# Reading an antibody interface on a PadR-family regulator

The target was a bacterial transcription regulator PadR N-terminal domain-containing protein.

Target sequence: MKNHRELLKGSTDHLLLSLIEQEPTYGYQLIKEIGKRSGGYFQFKESTLYPALHRLENEGFIEGKWERLPNGQERRYYYLTESGRRVLNEKRNEWLGFSAAVNLVIEPVKVSEGVKF

Starting antibody Fv, with heavy (HC) and light (LC) chains each numbered sequentially: VH: QVQLVQSGAEVKKPGSSVKVSCKASGYTFTNYGISWVRQAPGQGLEWIGGIDTSSGITNYNAKFQGRVTITVDKSTTTAYMELSSLRSEDTAVYFCARGVGRKSPEYMGVWGQGTTVTVSS VL: DIQMTQSPSSLSASVGDRVTITCKASQSVYAELAWYQQKPGKAPKFLIYAASTLHSGVPDRFSGSGSGTDFTLTISSLQPEDFATYFCQQEDLLPLTFGQGTKLEIK

Folding the sequences together gives this model.
């Protein structure tokens, strides 16, 4: 990919909101999950991810809550808000439309194995 | 303007209680958490606890558990911290602070002016 | 509890100097770290959150870096109004904890 970082800038919020929608989680777990689910394509640093989480929280798209773990520690978990859900749906729809349009232009039609000469 | 104004200085005897108020203005009170932090003379900062102003859910530093109660009054946009069974080591300036992020007081973006509590025998 | 240890405890510097203050956590706090400035007789002032993000209105001569256990606050060109005590604070686990402070004095 010619410009990995520029494409990443547009996707960070979308990736974070999507994972938080699936289940409430905390920052380190988000780094691990993004790396795993992208097959290593995305490898966020803590210095990149945590400012994004706090920005999304300040904008009201996610909400941090202190959750008591079985071992008695209290760790900050993020939950999606109603406005976060709206933003996620908008970004998801925009991405799906964009990626579909790009694919129509650049992806060749694959030849079926059953096609006769 | 966002502002936190605290009640005035208190002089207390050991064994008594103190209740410090923190009046918030200039923002939607229930959108941001409130923390209480103290600073003994010549010492650093110590987090006492915090409260989610919409739900009333509190978290306390275990050091103060059983002696501290943090409450809010939404109708007056005021937070309170009450510390009981006072000891001389509780002499400090007590601050309230509002979080930068919604509902959570973990980063303290706006601070009250401080309330000096002196505990002397 | 996560202990936060600052170095140095105090330092003296001149206007125009580059100043570096460090903060070490007893365990990883990832990037959940803030910096505050406090002048004598005043409440602390919020400077930096998420280890490296400047709070609105903070001069860009202030910067923060680090993740995990080791963090740095840097003032690139010291000004007279920067004379103060500086504290780091972690927000990864409760209780929230502060460093013991670094007193910055002007020579």
């Amino acid at each position: 990919m010619k410009n990995h970082r520029e494409l990443l800038k547009g996707s960070t919020d979308h990736l974070l909101l999507s994972l938080i929608e699936q289940e409430p989680t905390y920052g380190y777990q988000l780094i691990k999950e993004i790396g795993k689910r992208s097959g290593g394509y995305f490898q966020f640093k803590e210095s990149t991810l945590y400012p994004a989480l706090h920005r999304l929280e300040n904008e009201g798209f996610i909400e941090g809550k202190w959750e008591r773990l079985p071992n008695g520690q209290e760790r900050r978990y993020y939950y999606l808000t109603e406005s976060g859900r709206r933003v996620l749906n908008e970004k998801r729809n925009e991405w799906l439309g964009f990626s579909a349009a790009v694919n129509l232009v650049i992806e060749p039609v694959k030849v079926s194995e059953g096609v006769k000469f | 303007q966002v502002q936190l104004v605290q009640s005035g200085a208190e002089v207390k005897k050991p064994g008594s209680s103190v209740k410090v108020s923190c009046k918030a203005s200039g923002y939607t009170f229930t959108n941001y958490g409130i923390s209480w932090v103290r600073q003994a003379p010549g010492q650093g900062l110590e987090w006492i606890g915090g409260i989610d102003t919409s739900s009333g859910i509190t978290n306390y530093n275990a050091k103060f558990q059983g002696r501290v109660t943090i409450t809010v009054d939404k109708s007056t946009t005021t937070a309170y911290m009450e510390l009981s069974s006072l000891r001389s080591e509780d002499t400090a300036v007590y601050f309230c602070a509002r979080g930068v992020g919604r509902k959570s007081p973990e980063y303290m973006g706006v601070w009250g002016q401080g309330t000096t509590v002196t505990v002397s025998s | 509890d996560i202990q936060m240890t600052q170095s140095p405890s105090s330092l003296s510097a001149s206007v125009g100097d580059r100043v570096t203050i460090t903060c070490k956590a007893s365990q990883s706090v990832y990037a959940e770290l803030a910096w505050y400035q406090q002048k004598p007789g005043k409440a602390p002032k919020f400077l930096i959150y998420a280890a490296s993000t400047l709070h609105s209105g903070v001069p860009d001569r202030f910067s923060g870096s680090g993740s995990g256990t080791d963090f740095t606050l840097t003032i690139s060109s010291l000004q007279p109004e920067d004379f103060a005590t500086y504290f780091c604070q972690q927000e990864d686990l409760l209780p929230l904890t502060f460093g013991q402070g670094t007193k910055l004095e002007i020579k």

All structures and outcomes below are computed predictions, untested in the laboratory.

## 1. HC Arg102 to Lys

The first mutant changed HC Arg102 to Lys in CDR-H3, where the arginine only grazed target Glu57, Asn58 and Gly60. Predicted binding was essentially unchanged, and the starting design remained the parent, the best design so far.

Lysine grazed the same residues, while HC Glu106 eased away from target Glu57 and gained packing and a hydrogen bond with target Trp66. Either positive side chain seemed acceptable at this loose contact.

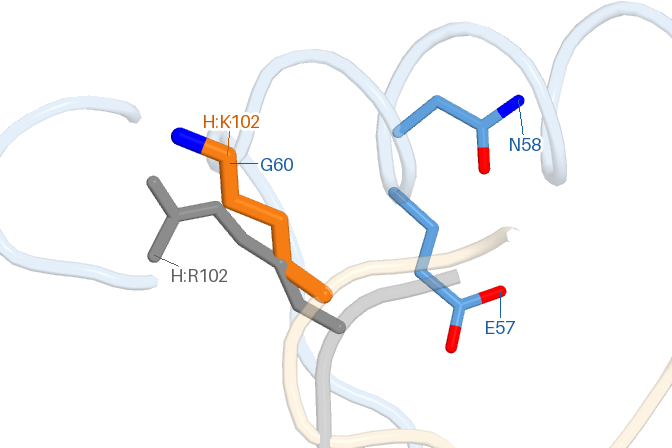
HC Arg102 (gray) to Lys (orange), with target Glu57, Asn58 and Gly60 in blue. Only one of the repeated predictions is pictured each time, with dashes for its possible hydrogen bonds; only those that persist from model to model count as bonds in the text.

## 2. LC Tyr30 to Phe

LC Tyr30, in CDR-L1, lay against target Tyr28, Glu46 and Tyr50. Changing it to Phe left predicted binding about the same, and the parent was retained. Phenylalanine kept those contacts, suggesting that the hydroxyl contributed little.

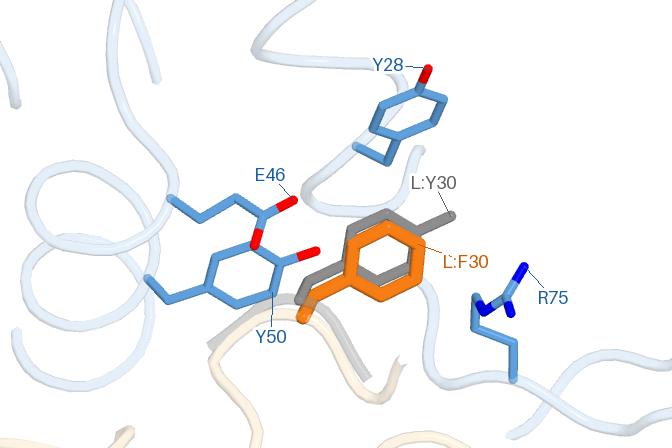
LC Tyr30 to Phe, beside target Tyr28, Glu46 and Tyr50.

## 3. LC Tyr30 to Val

LC Tyr30 to Val put a small branched side chain in place of the ring touching target Tyr28, Glu46 and Tyr50. Predicted binding was reduced. The complex could not be modelled reliably, but valine probably lacked the reach and flat surface needed to meet the target's tyrosines.

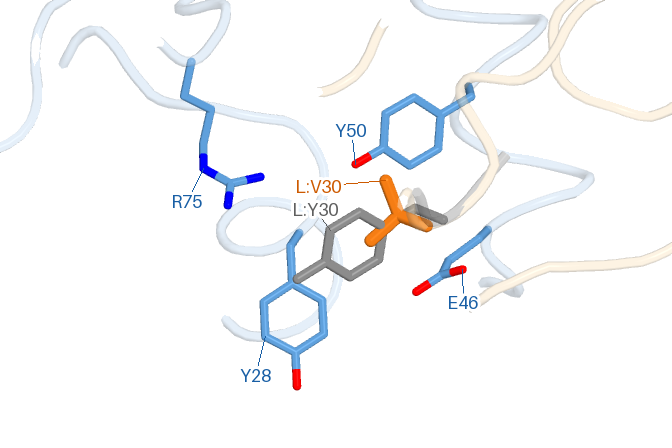
LC Tyr30 to Val, with target Tyr28, Glu46 and Tyr50.

## 4. HC Ser104 to Tyr and HC Tyr107 to Val

This mutant combined HC Ser104 to Tyr with HC Tyr107 to Val, both in CDR-H3. The serine had hydrogen-bonded to target Arg76, and the tyrosine had rested on target His54.

The pair reduced predicted binding and gave no dependable structure. Crowding at HC 104 or lost packing at HC 107 could have been responsible, but their effects could not be separated.

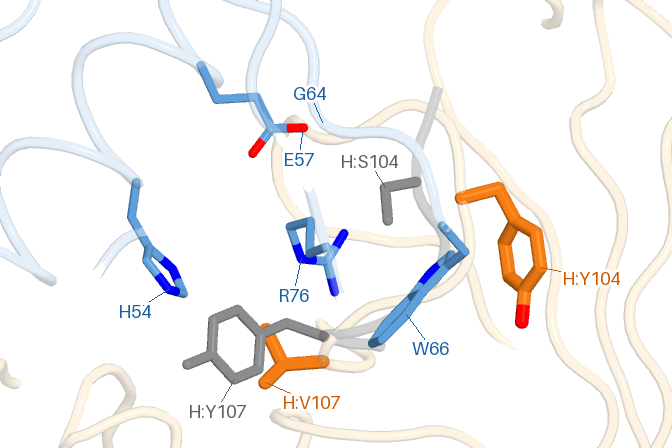
HC Ser104 to Tyr and HC Tyr107 to Val, near target His54, Trp66 and Arg76.

## 5. LC Asp92 to Glu

LC Asp92 to Glu lengthened a CDR-L3 side chain that formed a salt bridge with target Arg75. Predicted binding improved, and this mutant became the parent.

Glutamate made the same salt bridge, so the contacts alone did not explain the gain. Its extra methylene may have let the charges meet with less strain.

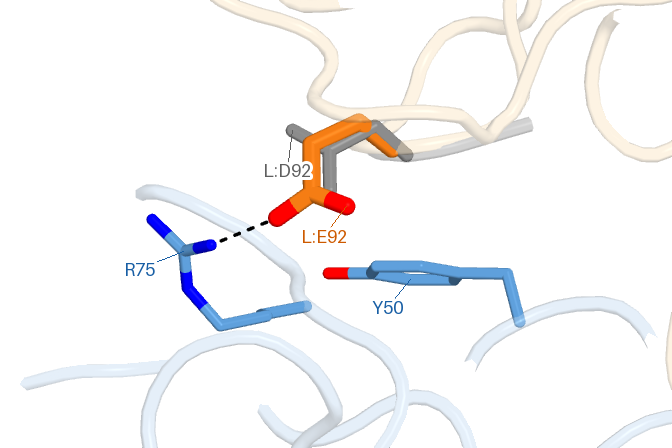
LC Asp92 to Glu, with target Tyr50 and Arg75.

## 6. HC Ser104 to Leu and LC Ala50 to Met

HC Ser104 to Leu was paired with LC Ala50 to Met. In the new parent, the serine hydrogen-bonded to target Arg76 and the backbone of target Gly64, while the CDR-L2 alanine touched target Tyr50 and Pro51.

A large reduction in predicted binding followed, and the binder's placement was uncertain. Leucine could not supply serine's side-chain hydrogen bonds, and methionine may have been too long for its site, but neither was tested alone.

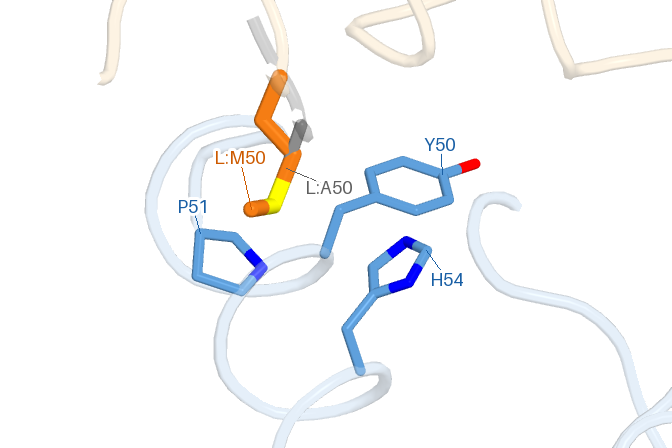
LC Ala50 to Met, beside target Tyr50, Pro51 and His54.

## 7. LC Tyr30 to Asp

LC Tyr30 to Asp introduced a negative charge where the ring had met target Tyr28, Glu46 and Tyr50. This reduced predicted binding.

Aspartate still touched target Glu46 and Tyr50, even hydrogen-bonding to the latter, but it lost target Tyr28 and brought its charge close to that of target Glu46. Repulsion and lost ring packing probably outweighed the new bond.

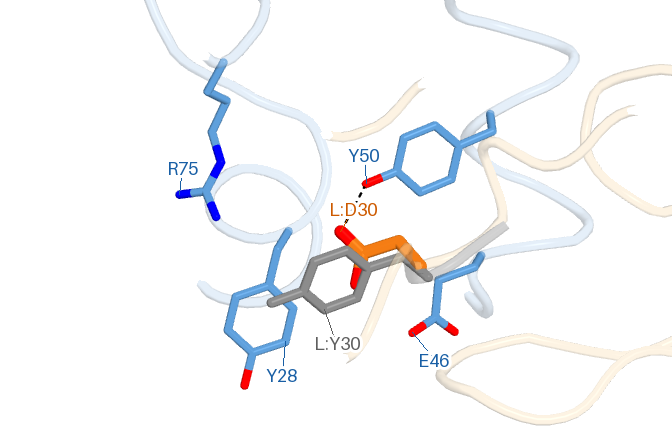
LC Tyr30 to Asp, among target Tyr28, Glu46 and Tyr50.

## 8. LC Tyr30 to Asp and LC Tyr49 to Leu

LC Tyr30 to Asp, at the same target patch, was now joined by LC Tyr49 to Leu, which replaced a framework ring lying against target His54.

Predicted binding was greatly reduced, with no trustworthy model of the complex. The aspartate alone had cost less, so the framework mutation probably added to the loss, at least in this combination.

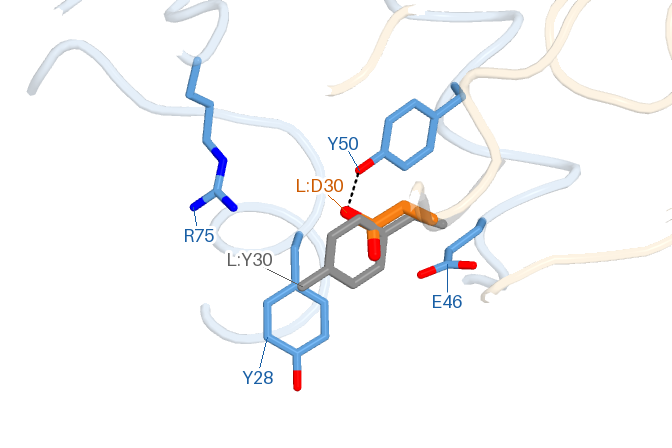
The LC Tyr30 to Asp mutation of this pair, with target Tyr28, Glu46 and Tyr50.

## 9. LC Leu93 to Ile

LC Leu93 in CDR-L3 sat against target Gln73 and Arg75. With Ile in its place, predicted binding was reduced.

Isoleucine kept the contact with target Arg75 but lost target Gln73; elsewhere, HC Lys103 gained packing against target Glu63. Because the two side chains are isomers, the loss pointed to shape: branching nearer the backbone may have suited this surface less well.

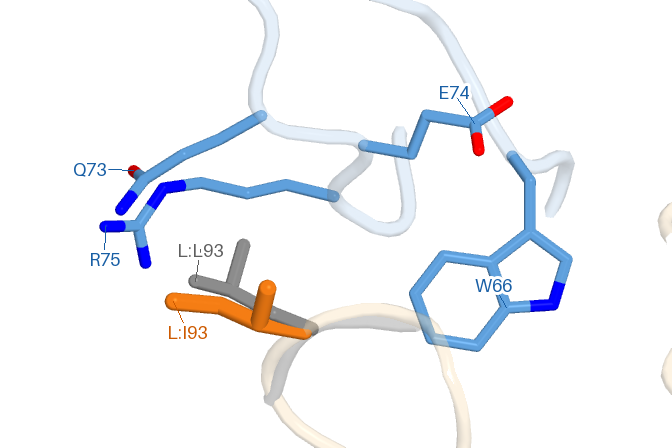
LC Leu93 to Ile, alongside target Gln73, Glu74 and Arg75.

## 10. LC Leu93 to His

LC Leu93 to His placed a polar ring at the same contact with target Gln73 and Arg75. Predicted binding was sharply reduced, and no reliable arrangement emerged. Histidine, like isoleucine, may have failed to match leucine's shape, while also giving up its nonpolar character.

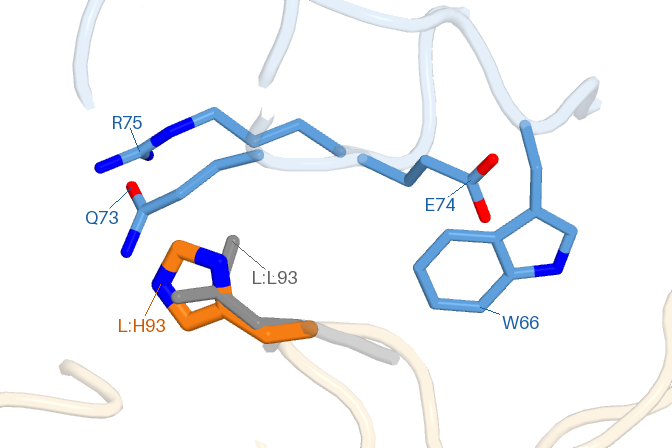
LC Leu93 to His, alongside target Gln73, Glu74 and Arg75.

## 11. LC Tyr30 to Gln and LC Thr53 to Leu

LC Tyr30 to Gln came with LC Thr53 to Leu. The tyrosine had contacted target Tyr28, Glu46 and Tyr50, whereas the CDR-L2 threonine only brushed target Pro51.

Together they reduced predicted binding severely, leaving the new contacts uncertain. Loss of the ring was a plausible cause given the earlier mutants, though the leucine's share was unknown.

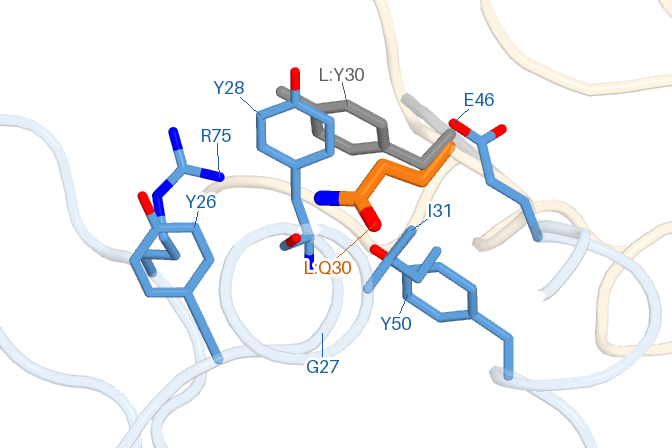
LC Tyr30 to Gln, overlaid on the parent's pose, near target Tyr28, Glu46 and Tyr50.

## 12. LC Leu96 to Asp

LC Leu96 to Asp changed a CDR-L3 residue that leaned on target Trp66. The reduction in predicted binding was large.

Aspartate found no lasting target contact, the binder shifted, and LC Glu91 lost its salt bridge to target Arg76. A carboxylate is costly to remove from water and was probably a poor partner for the tryptophan's nonpolar surface.

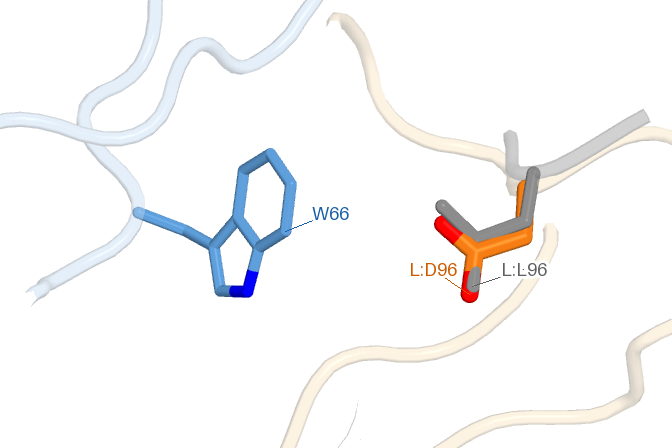
LC Leu96 to Asp, next to target Trp66.

## 13. HC Pro105 to Phe and LC Glu91 to Thr

HC Pro105 to Phe in CDR-H3 accompanied LC Glu91 to Thr in CDR-L3. The proline's backbone had hydrogen-bonded to target Trp66 and Arg76, and the glutamate had formed a salt bridge with that arginine. The pair improved predicted binding, and both mutations passed into the parent.

Phenylalanine packed against target Trp66, which threonine touched only lightly. HC Ser104 lost its hydrogen bond to target Arg76, and HC Asp52 no longer lay near the like-charged target Glu63. Aromatic packing and less repulsion may have repaid the lost polar contacts, but neither mutation could be credited alone.

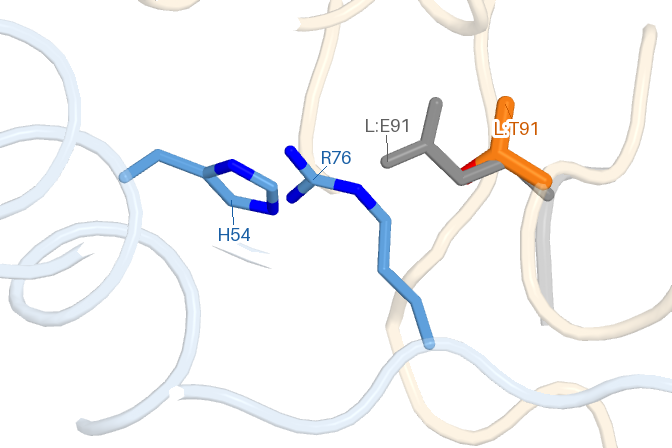
LC Glu91 to Thr, with target His54 and Arg76.

## 14. HC Tyr107 to Ala

HC Tyr107 to Ala removed the CDR-H3 ring resting on target His54. Predicted binding was reduced relative to the new parent. Alanine made no persistent contact with the target, presumably because its methyl group could not reach the histidine.

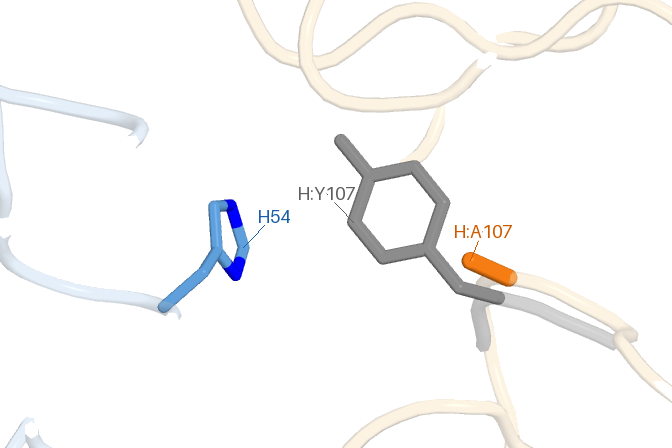
HC Tyr107 to Ala, beside target His54.

## 15. HC Ser104 to Trp and LC Leu96 to Tyr

This mutant carried HC Ser104 to Trp and LC Leu96 to Tyr. By now the serine only skimmed target Glu57 and Arg76, while the leucine still lay against target Trp66.

Predicted binding was much reduced, and the binder could not be placed with confidence. Either larger ring might have crowded the interface.

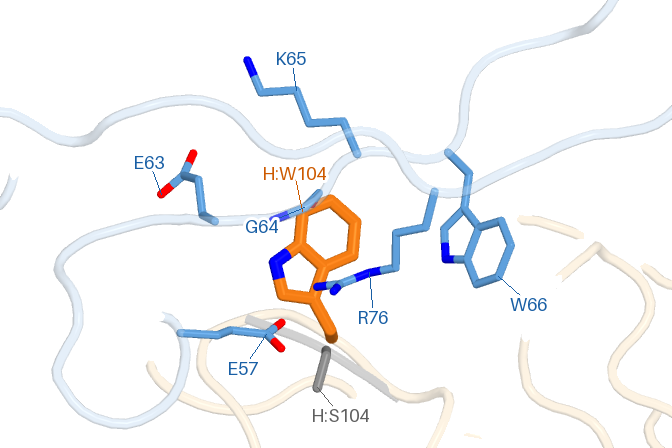
HC Ser104 to Trp, overlaid on the parent's pose, near target Glu57, Trp66 and Arg76.

## 16. LC Ala50 to Val

LC Ala50 to Val modestly enlarged a CDR-L2 residue that, in this parent, contacted only target Pro51. Predicted binding improved, and the mutation was kept.

Valine reached target Tyr50 and His54 as well as Pro51. Its compact nonpolar branches probably filled space among these rings that alanine had left open.

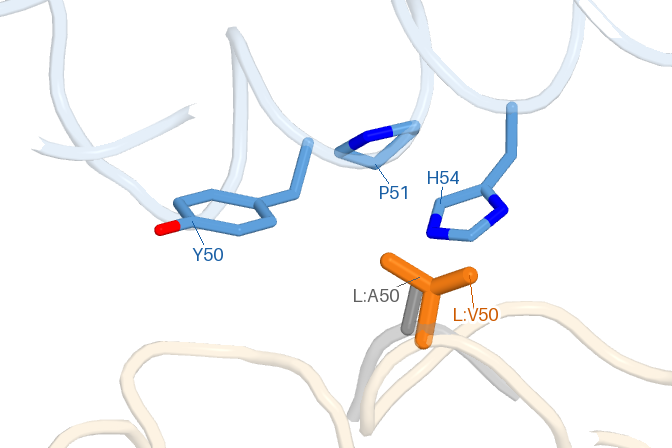
LC Ala50 to Val, among target Tyr50, Pro51 and His54.

## The resulting design and the target's preferences

Mutant 16 was the best overall, carrying LC Asp92 to Glu, HC Pro105 to Phe, LC Glu91 to Thr and LC Ala50 to Val. Its predicted binding was greatly improved over the start, and its interface was modelled with confidence.

Final sequences: VH: QVQLVQSGAEVKKPGSSVKVSCKASGYTFTNYGISWVRQAPGQGLEWIGGIDTSSGITNYNAKFQGRVTITVDKSTTTAYMELSSLRSEDTAVYFCARGVGRKSFEYMGVWGQGTTVTVSS VL: DIQMTQSPSSLSASVGDRVTITCKASQSVYAELAWYQQKPGKAPKFLIYVASTLHSGVPDRFSGSGSGTDFTLTISSLQPEDFATYFCQQTELLPLTFGQGTKLEIK

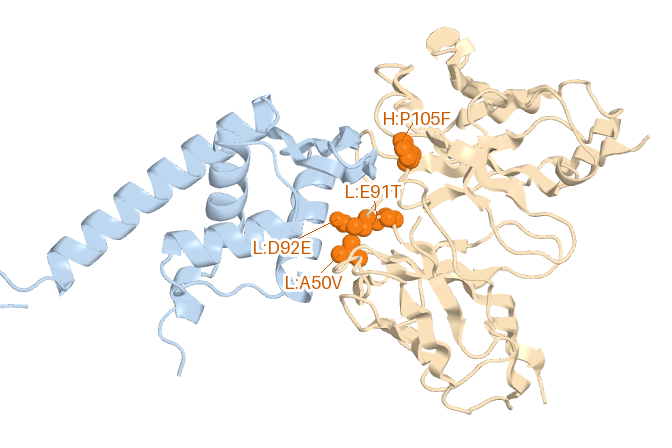
The whole final complex, with the target pale blue, the binder pale orange and side chains that differ from the start as orange spheres.

Along the target's helices, the predictions favored close packing: an aromatic ring at LC 30 against target Tyr28, Glu46 and Tyr50, and a compact valine at LC 50. Target His54 was met by that valine, the ring of HC Tyr107 and a hydrogen bond from LC Glu32.

On the strands, they favored nonpolar side chains around target Trp66: LC Leu94, LC Leu96 and HC Phe105, the last tested only with LC Thr91. Leucine suited LC 93, and glutamate was preferred to aspartate at LC 92, opposite target Arg75. The model also retained a salt bridge from HC Glu106 to target Arg76, and hydrogen bonds from HC Asn59 and the LC Leu94 backbone to target Glu74, although these positions were never varied.

The predictions argued against removing the rings at LC 30 or HC 107, reshaping LC Leu93, and placing an acid at LC 30 or LC 96. Bulky residues at HC 104 and loss of LC Tyr49 also looked unfavorable, but that evidence came only from double mutants.